How can a small helical binder grip a surface where greasy side chains lie among acids, bases and exposed backbone? It must cover the nonpolar patches without stranding polar groups that would otherwise bond to water. The target here is the S23 ribosomal protein from Tannerella. All structures are model-generated, and every binding effect is predicted from them rather than measured.

Target sequence: MSREIRTHKDLLVWQQGMELVVLVYRMTWTFPKYEIYALSNQMQRAAVSIPTNVAEGFGRRGRQELVQFLYIALGSASEVETLLIIAERLNYINHESFRKTEELLDNIIRMIGGLIRSIKQKE

Starting 83-residue binder: SRARRRIRELIAEAGSLHGYYFVDFDDDDDEEARSSLVKVLEKIKDAMKDSGDDALEGVDLESLSLDEQFKLIREIVNSFYNQ

Backbone model:
Amino acid sequence: MSREIRTHKDLLVWQQGMELVVLVYRMTWTFPKYEIYALSNQMQRAAVSIPTNVAEGFGRRGRQELVQFLYIALGSASEVETLLIIAERLNYINHESFRKTEELLDNIIRMIGGLIRSIKQKE
Amino acid sequence: SRARRRIRELIAEAGSLHGYYFVDFDDDDDEEARSSLVKVLEKIKDAMKDSGDDALEGVDLESLSLDEQFKLIREIVNSFYNQ
Repeated sequence: MSREIRTHKDLLVWQQGMELVVLVYRMTWTFPKYEIYALSNQMQRAAVSIPTNVAEGFGRRGRQELVQFLYIALGSASEVETLLIIAERLNYINHESFRKTEELLDNIIRMIGGLIRSIKQKE
Repeated sequence: SRARRRIRELIAEAGSLHGYYFVDFDDDDDEEARSSLVKVLEKIKDAMKDSGDDALEGVDLESLSLDEQFKLIREIVNSFYNQ
């Protein structure tokens, strides 16, 4: 009864993905203007892809379909990780901001990986 | 720090378990989910205490319903990452 309506918005991994999106958008606002359609755009798109693929996988309500979308989200998370490293090496973000964002991202990657494993092992 | 890394890893484990039981595929059992999550929450409580954070010491984790566990996990995560 109290669980009759469940949406992707209640998933911890989705909530963490949304927090990552906000961090990435705020971070990229400080990047050089010439990055708007380059690094900034790439990071923003990759970050958005994480919670959106989690949501789409949940909406499909199929075990195999959820896993497929979780793998896509995981690939997007790896892309964000790479882009964060690029931004740090270009000195677009300081070490504190990099570590904070990397920690959140690492936790999202672990959550997605653990969720995938749990779904596949139950089979 | 090592304590922070351990807490981070336990949060990820909780998040994975939360997600697995939350999607409610076949054979879901609320008591099984609650039992599994309480074990992870106890580990988080111990790791926080080891790092000098006693925020969970007054919480009776065994008495929490599954919904209360989900809410607590979300609160822990938000506090951890939004400091």

Mutations are always in the binder. Each variant is built from and compared with the current lead, initially this starting design.

## Variant 1

Problem: Is Y81F, in helix 3, bad news for binding?

Solution: No, predicted binding rises, and this becomes the current lead. Tyr81 lies against target Leu104 and hydrogen-bonds to Asn107. Phe81 gives up the bond, stays against both residues and also reaches Glu103. The ring seems to matter more than its hydroxyl, which may be costly to take out of water.

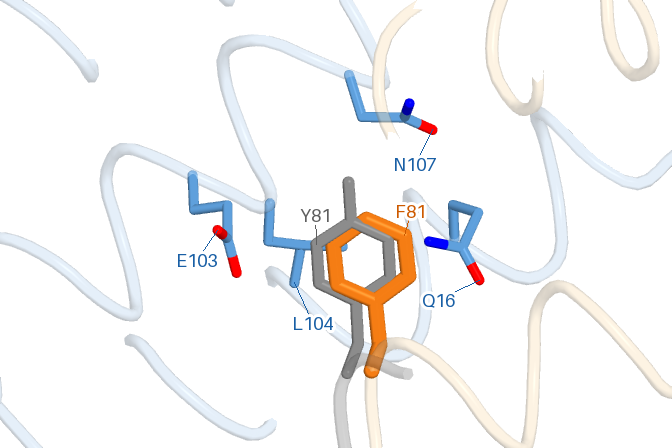
Y81F beside target Glu103, Leu104 and Asn107, with the old side chain gray, the new one orange and target residues blue. Each close-up shows one of several predicted models, with close polar atoms joined by dashes; a bond that most other predictions lack is treated as absent in the text.

## Variant 2

Problem: Are F25E in the loop, D30I in helix 2 and I73L in helix 3 bad news together?

Solution: They are predicted to be neither good nor bad, so the current lead stays. Phe25 covers target Gly62, Arg63, Leu66 and Ile119, whereas Glu25 finds no lasting partner. Position 30 only grazes the target either way, and Leu73 settles more closely against target Leu12. Several salt bridges elsewhere disappear. The contacts do not explain why these losses cost so little.

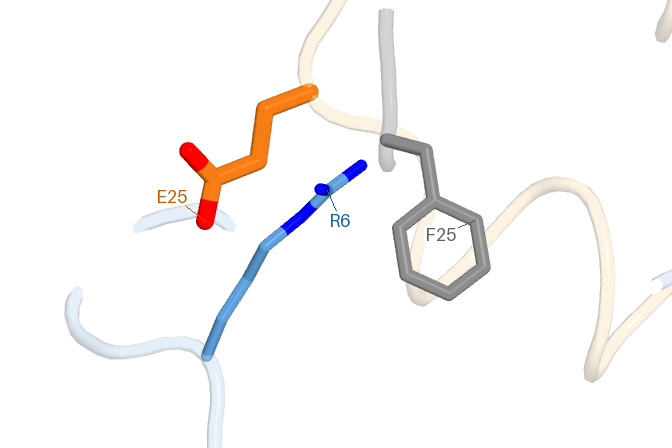
F25E near target Arg6, with the old binder laid onto the new pose.

## Variant 3

Problem: Do H18Q, G19A and F22K, all in helix 1, disrupt association?

Solution: No, modelled association is promoted, and the current lead takes all three. His18 rests against target Leu11 and Leu12; Gln18 instead hydrogen-bonds to the backbone of Asp10 and Leu12. Ala19 adds a methyl group against target Leu115. Lys22 keeps Phe22's contact with target Asp10 and Leu11 but lets go of Arg6 and Phe58. An amide suits exposed backbone and alanine favors a helix, though no single mutation can be credited.

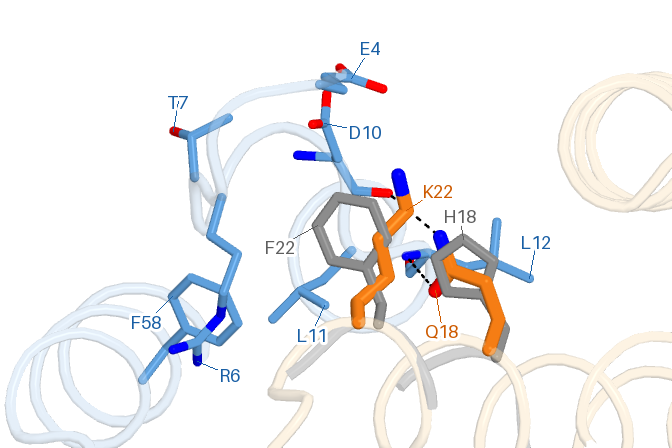
F22K and H18Q among target Arg6, Asp10, Leu11, Leu12 and Phe58.

## Variant 4

Problem: How does a variant with S16T and V23A in helix 1 and V77A in helix 3 fare?

Solution: It is predicted to fare better and becomes the current lead. Thr16 stays against target Gly114 but lacks serine's hydrogen bonds to the Met111 and Leu115 backbone. Ala23 keeps target Phe58 and releases Leu66; Ala77 keeps target Leu12 and releases Gln16. Lost contacts do not explain a gain. Perhaps the alanines let the helices sit more comfortably, or it helps that binder Arg5 no longer lies near the like-charged target Arg110.

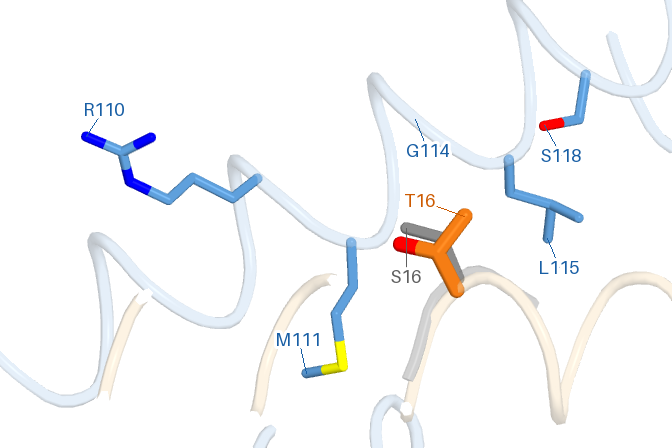
S16T beside target Met111, Gly114 and Leu115.

## Variant 5

Problem: Is Q18L, in helix 1, harmful or helpful?

Solution: Very harmful, by prediction, and it is dropped. Leucine cannot replace glutamine's hydrogen bonds to the backbone of target Asp10 and Leu12. It merely brushes Ile5, and the binder shifts position. This suggests that Gln18 is a polar anchor.

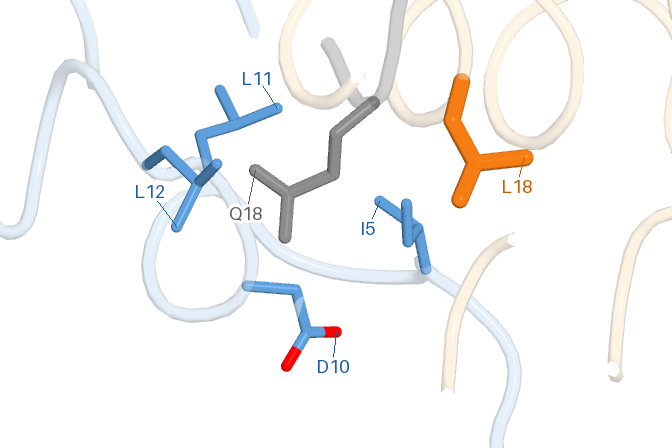
Q18L near target Ile5, Asp10 and Leu12.

## Variant 6

Problem: Would R74Y, in helix 3, outcompete the current lead?

Solution: Plausibly not; they look evenly matched in the model, and Arg74 stays. Tyrosine preserves the contact with target Gln15 but loses the hydrogen bond to the Asp10 backbone. That bond, as arginine makes it, appears to contribute little.

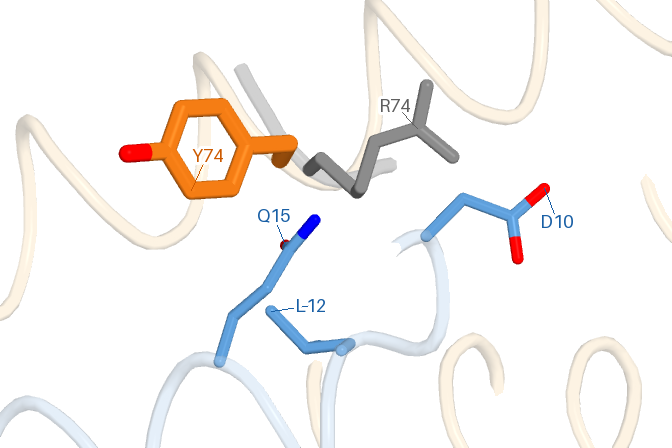
R74Y beside target Asp10, Leu12 and Gln15.

## Variant 7

Problem: Is combining E9W in helix 1, F25Y in the loop and F81R in helix 3 bad news?

Solution: Yes, predicted binding suffers, and none is kept. Trp9 stays against target Arg110 but trades glutamate's salt bridge there for a hydrogen bond to Asp106. Tyr25 leaves the patch around target Leu66 and only skims Arg61. Arg81 retains target Leu104 and pairs with Glu19, but abandons Gln16, Glu103 and Asn107. The new polar links probably fail to repay the lost coverage.

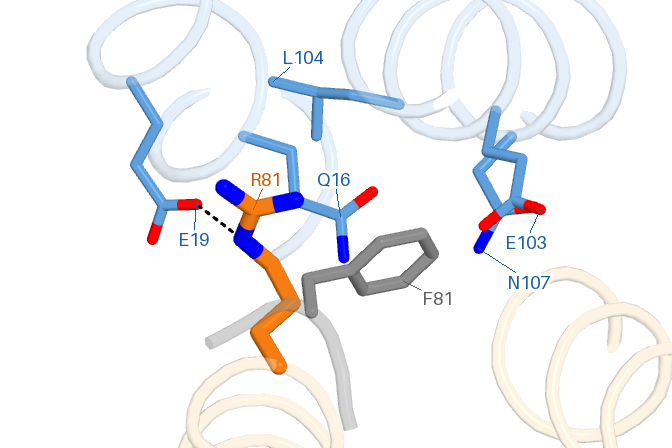
F81R among target Glu19, Glu103, Leu104 and Asn107.

## Variant 8

Problem: Are A12L and K22R in helix 1, with A77Q in helix 3, bad news for the binder?

Solution: Yes, the prediction is worse, so the current lead stands. Like their predecessors, Arg22 pairs with target Asp10 and touches Leu11, and Gln77 touches target Leu12. Leu12 of the binder, however, meets target Asn107 and Met111, whereas alanine meets Arg110. The pose moves, and binder Arg4 loses its salt bridge to target Glu103. Extra bulk may displace the helix, though the responsible mutation is not isolated.

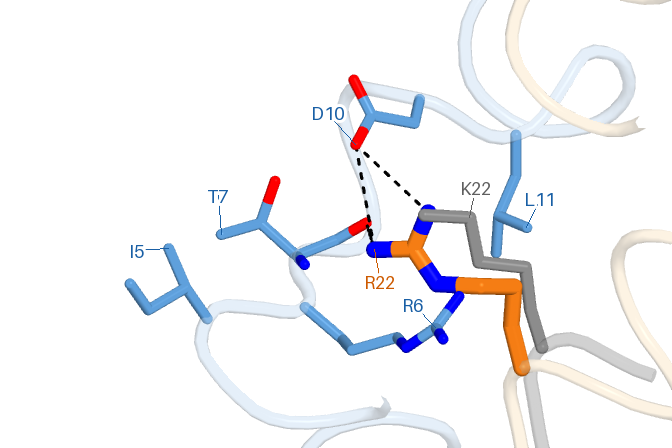
K22R beside target Asp10 and Leu11.

## Variant 9

Problem: Do R8M and A19V in helix 1, with A77T in helix 3, disrupt association?

Solution: Yes, modelled association is severely disrupted, and they are discarded. Met8 still touches target Glu103 but cannot form arginine's salt bridges to Glu103 and Asp106. Val19 adds target Leu11 to its Leu115 contact, and Thr77 adds Gln16 to Leu12. The missing charge is a likely cost, and the two beta-branched residues may also suit their helices less well than alanine.

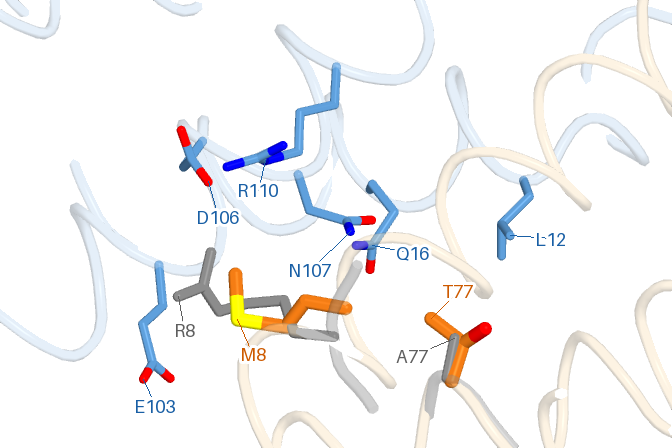
R8M and A77T with target Leu12, Gln16, Glu103 and Asp106.

## Variant 10

Problem: How do K22W and A23Y in helix 1, with F81L in helix 3, fare against the current lead?

Solution: They are predicted to fare worse and are not kept. Trp22 gives up the salt bridge to target Asp10 and spreads over Ile5, Arg6, Thr7, Leu11 and Phe58. Tyr23 reaches beyond target Phe58 to Leu66 and hydrogen-bonds to the backbone from Arg60 to Gly62. Leu81 retains only glancing contact with the target, and binder Arg8 loses its bridge to target Glu103. Added contact in one region evidently need not offset losses in another.

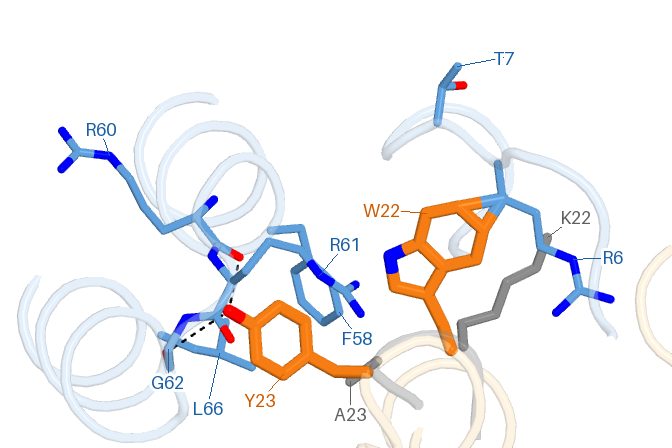
K22W and A23Y near target Arg6, Phe58, Arg61 and Leu66.

## Variant 11

Problem: Is the set of R8H in helix 1, F25L in the loop and F81L in helix 3 harmful or helpful?

Solution: Harmful, according to the model, so the current lead is unchanged. His8, shorter and mostly neutral, touches target Glu103 but bridges to neither acid. Leu25 keeps target Arg63 and Ile119 while losing Gly62 and Leu66. Leu81 holds only target Gln16. Each replacement covers less, so the cost may be shared.

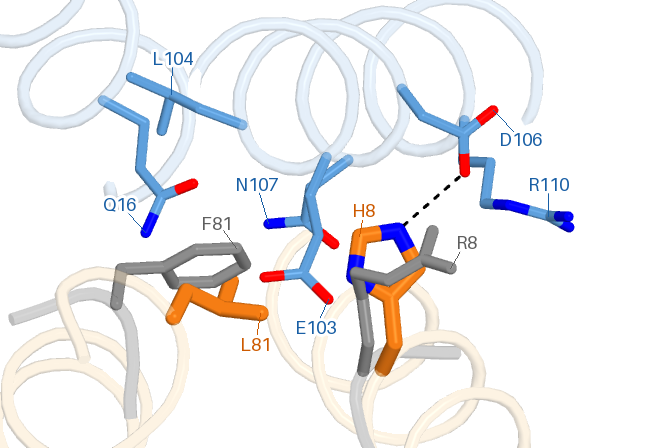
R8H and F81L with target Gln16, Glu103, Leu104 and Asp106.

## Variant 12

Problem: Would E9A in helix 1, E32L in helix 2 and F80Y in helix 3 outcompete the current lead?

Solution: Plausibly not; the prediction is about even, and none is carried forward. Ala9 loses the salt bridge to target Arg110, while positions 32 and 80 have little or no target contact before or after. Binder Arg4 and Arg8 each lose a bridge, and binder Asp24 gains one to target Lys122. Glu9's ion pair looks dispensable, at least in this combination.

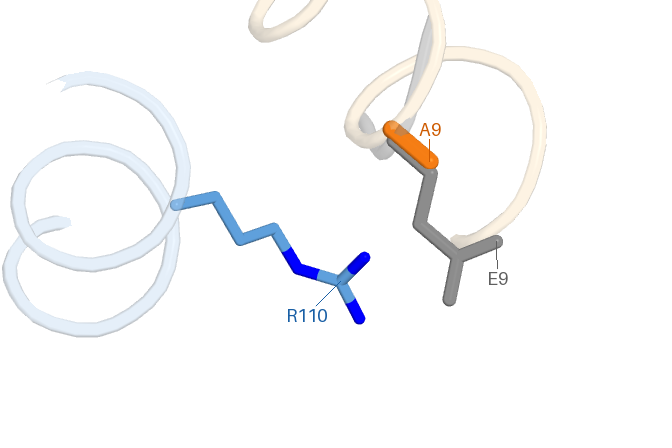
E9A beside target Arg110.

## Variant 13

Problem: Is R74K, in helix 3, bad news for binding?

Solution: No, the predicted effect is neutral, and Arg74 remains. Lysine keeps the charge, loses the bond to the target Asp10 backbone and scarcely reaches Gln15. As with tyrosine, arginine's contacts seem easy to spare.

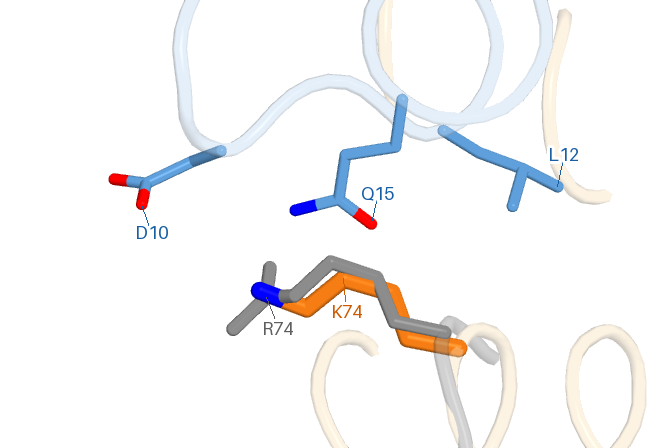
R74K near target Asp10 and Gln15.

## Variant 14

Problem: Is Q18V, in helix 1, bad news for the binder?

Solution: Yes, very bad news in the prediction, and Gln18 stays. The model cannot place this variant reliably, so its contacts are unknown. Like leucine, valine has no side-chain group to bond with the backbone of target Asp10 and Leu12, which supports the idea of a polar anchor.

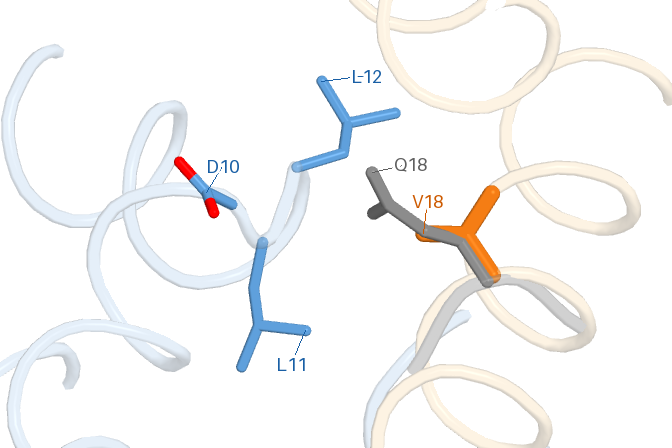
Q18V laid onto the earlier design's pose, beside target Asp10, Leu11 and Leu12.

## Variant 15

Problem: Does F81N, in helix 3, disrupt association?

Solution: Yes, modelled association weakens, so Phe81 is retained. The ring spans target Gln16, Glu103, Leu104 and Asn107, while asparagine just grazes Gln16 and Glu19. Binder Arg8 also loses its bridge to target Glu103. A broad nonpolar face seems to suit this spot, consistent with the poorer variants containing Arg81 or Leu81.

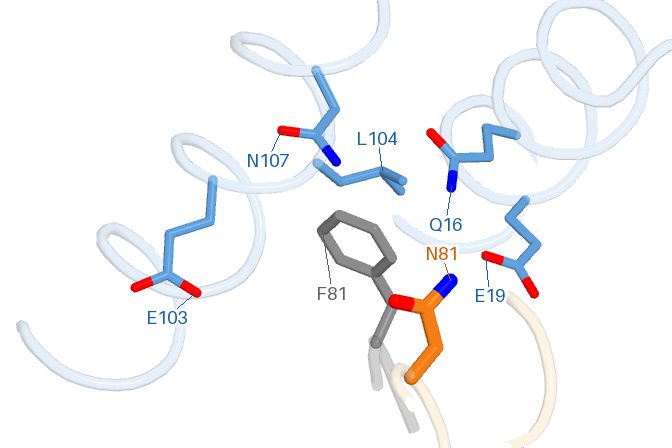
F81N among target Gln16, Glu19, Glu103, Leu104 and Asn107.

## Variant 16

Problem: How does R74N, in helix 3, fare?

Solution: It is predicted to fare better and becomes the current lead. Asparagine keeps the hydrogen bond to the target Asp10 backbone and lies against Leu12 instead of Gln15. Binder Gln18 and Lys22 lose their polar links to Asp10, so contacts alone do not explain the gain. A short amide may make the backbone bond at less cost in flexibility than arginine, whereas tyrosine and lysine do not make it at all.

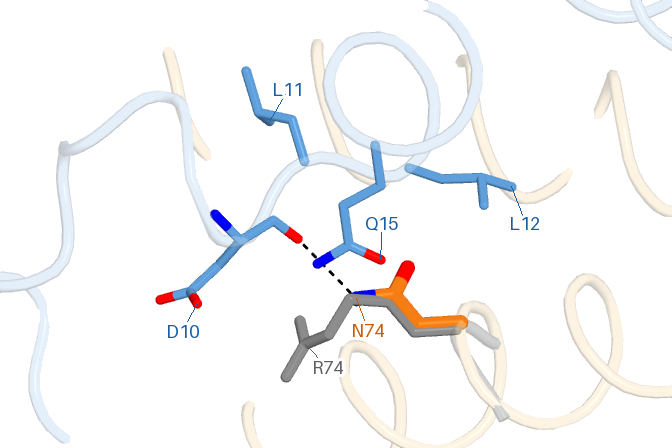
R74N beside target Asp10, Leu12 and Gln15.

## Variant 17

Problem: Are R8Y, Q18E and Y20K, all in helix 1, harmful or helpful?

Solution: Very harmful, the model predicts, and they are dropped. Tyr8 touches target Asp106 and Arg110 but forfeits the salt bridges to Glu103 and Asp106. Glu18 keeps the bond to the target Leu12 backbone, yet brings negative charge near Asp10. Tyr20 covers target Leu115, Ser118, Ile119 and Lys122, whereas Lys20 only brushes the first two. Any of these changes could contribute.

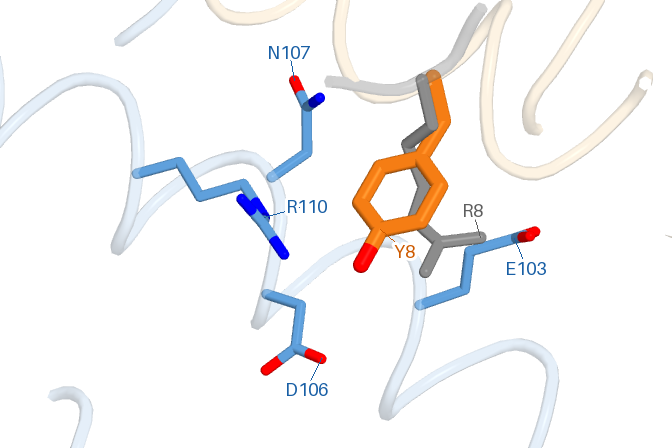
R8Y among target Glu103, Asp106, Asn107 and Arg110.

## What the target wants

The best design is variant 16, carrying Y81F, H18Q, G19A, F22K, S16T, V23A, V77A and R74N. It is predicted to bind far better than the start, with a confidently modelled interface.

Final sequence: SRARRRIRELIAEAGTLQAYYKADFDDDDDEEARSSLVKVLEKIKDAMKDSGDDALEGVDLESLSLDEQFKLINEIANSFFNQ

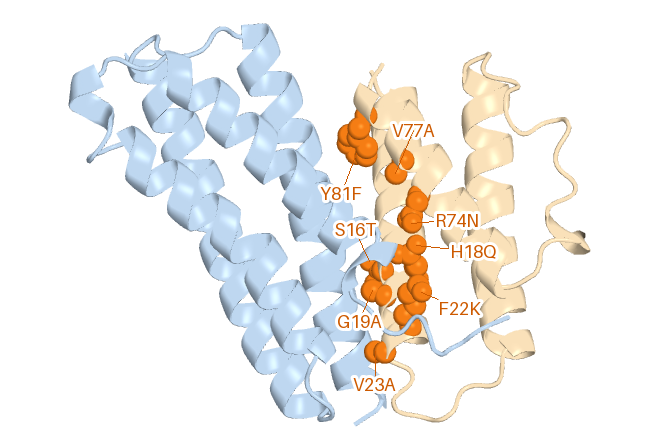
The final complex, with the target pale blue, the binder pale orange and side chains that differ from the start as orange spheres.

The predictions favor neutral amides at binder positions 18 and 74, bonding to the target backbone at Leu12 and Asp10 respectively, and phenylalanine at 81 over target Leu104. Single mutations support these choices. Combined mutations suggest, less firmly, keeping Arg8 opposite target Glu103 and Asp106, Tyr20 over target Leu115 and Ile119, and alanines at 12, 19, 23 and 77. Binder Phe25 covers target Leu66 and binder Glu9 pairs with target Arg110, but each is replaced in one combination without predicted loss.

Above all, the predictions advise against aliphatic side chains at 18. They also disfavor small or polar residues at 81, and variants that remove the charge at 8 or enlarge the alanines, even when those add contacts.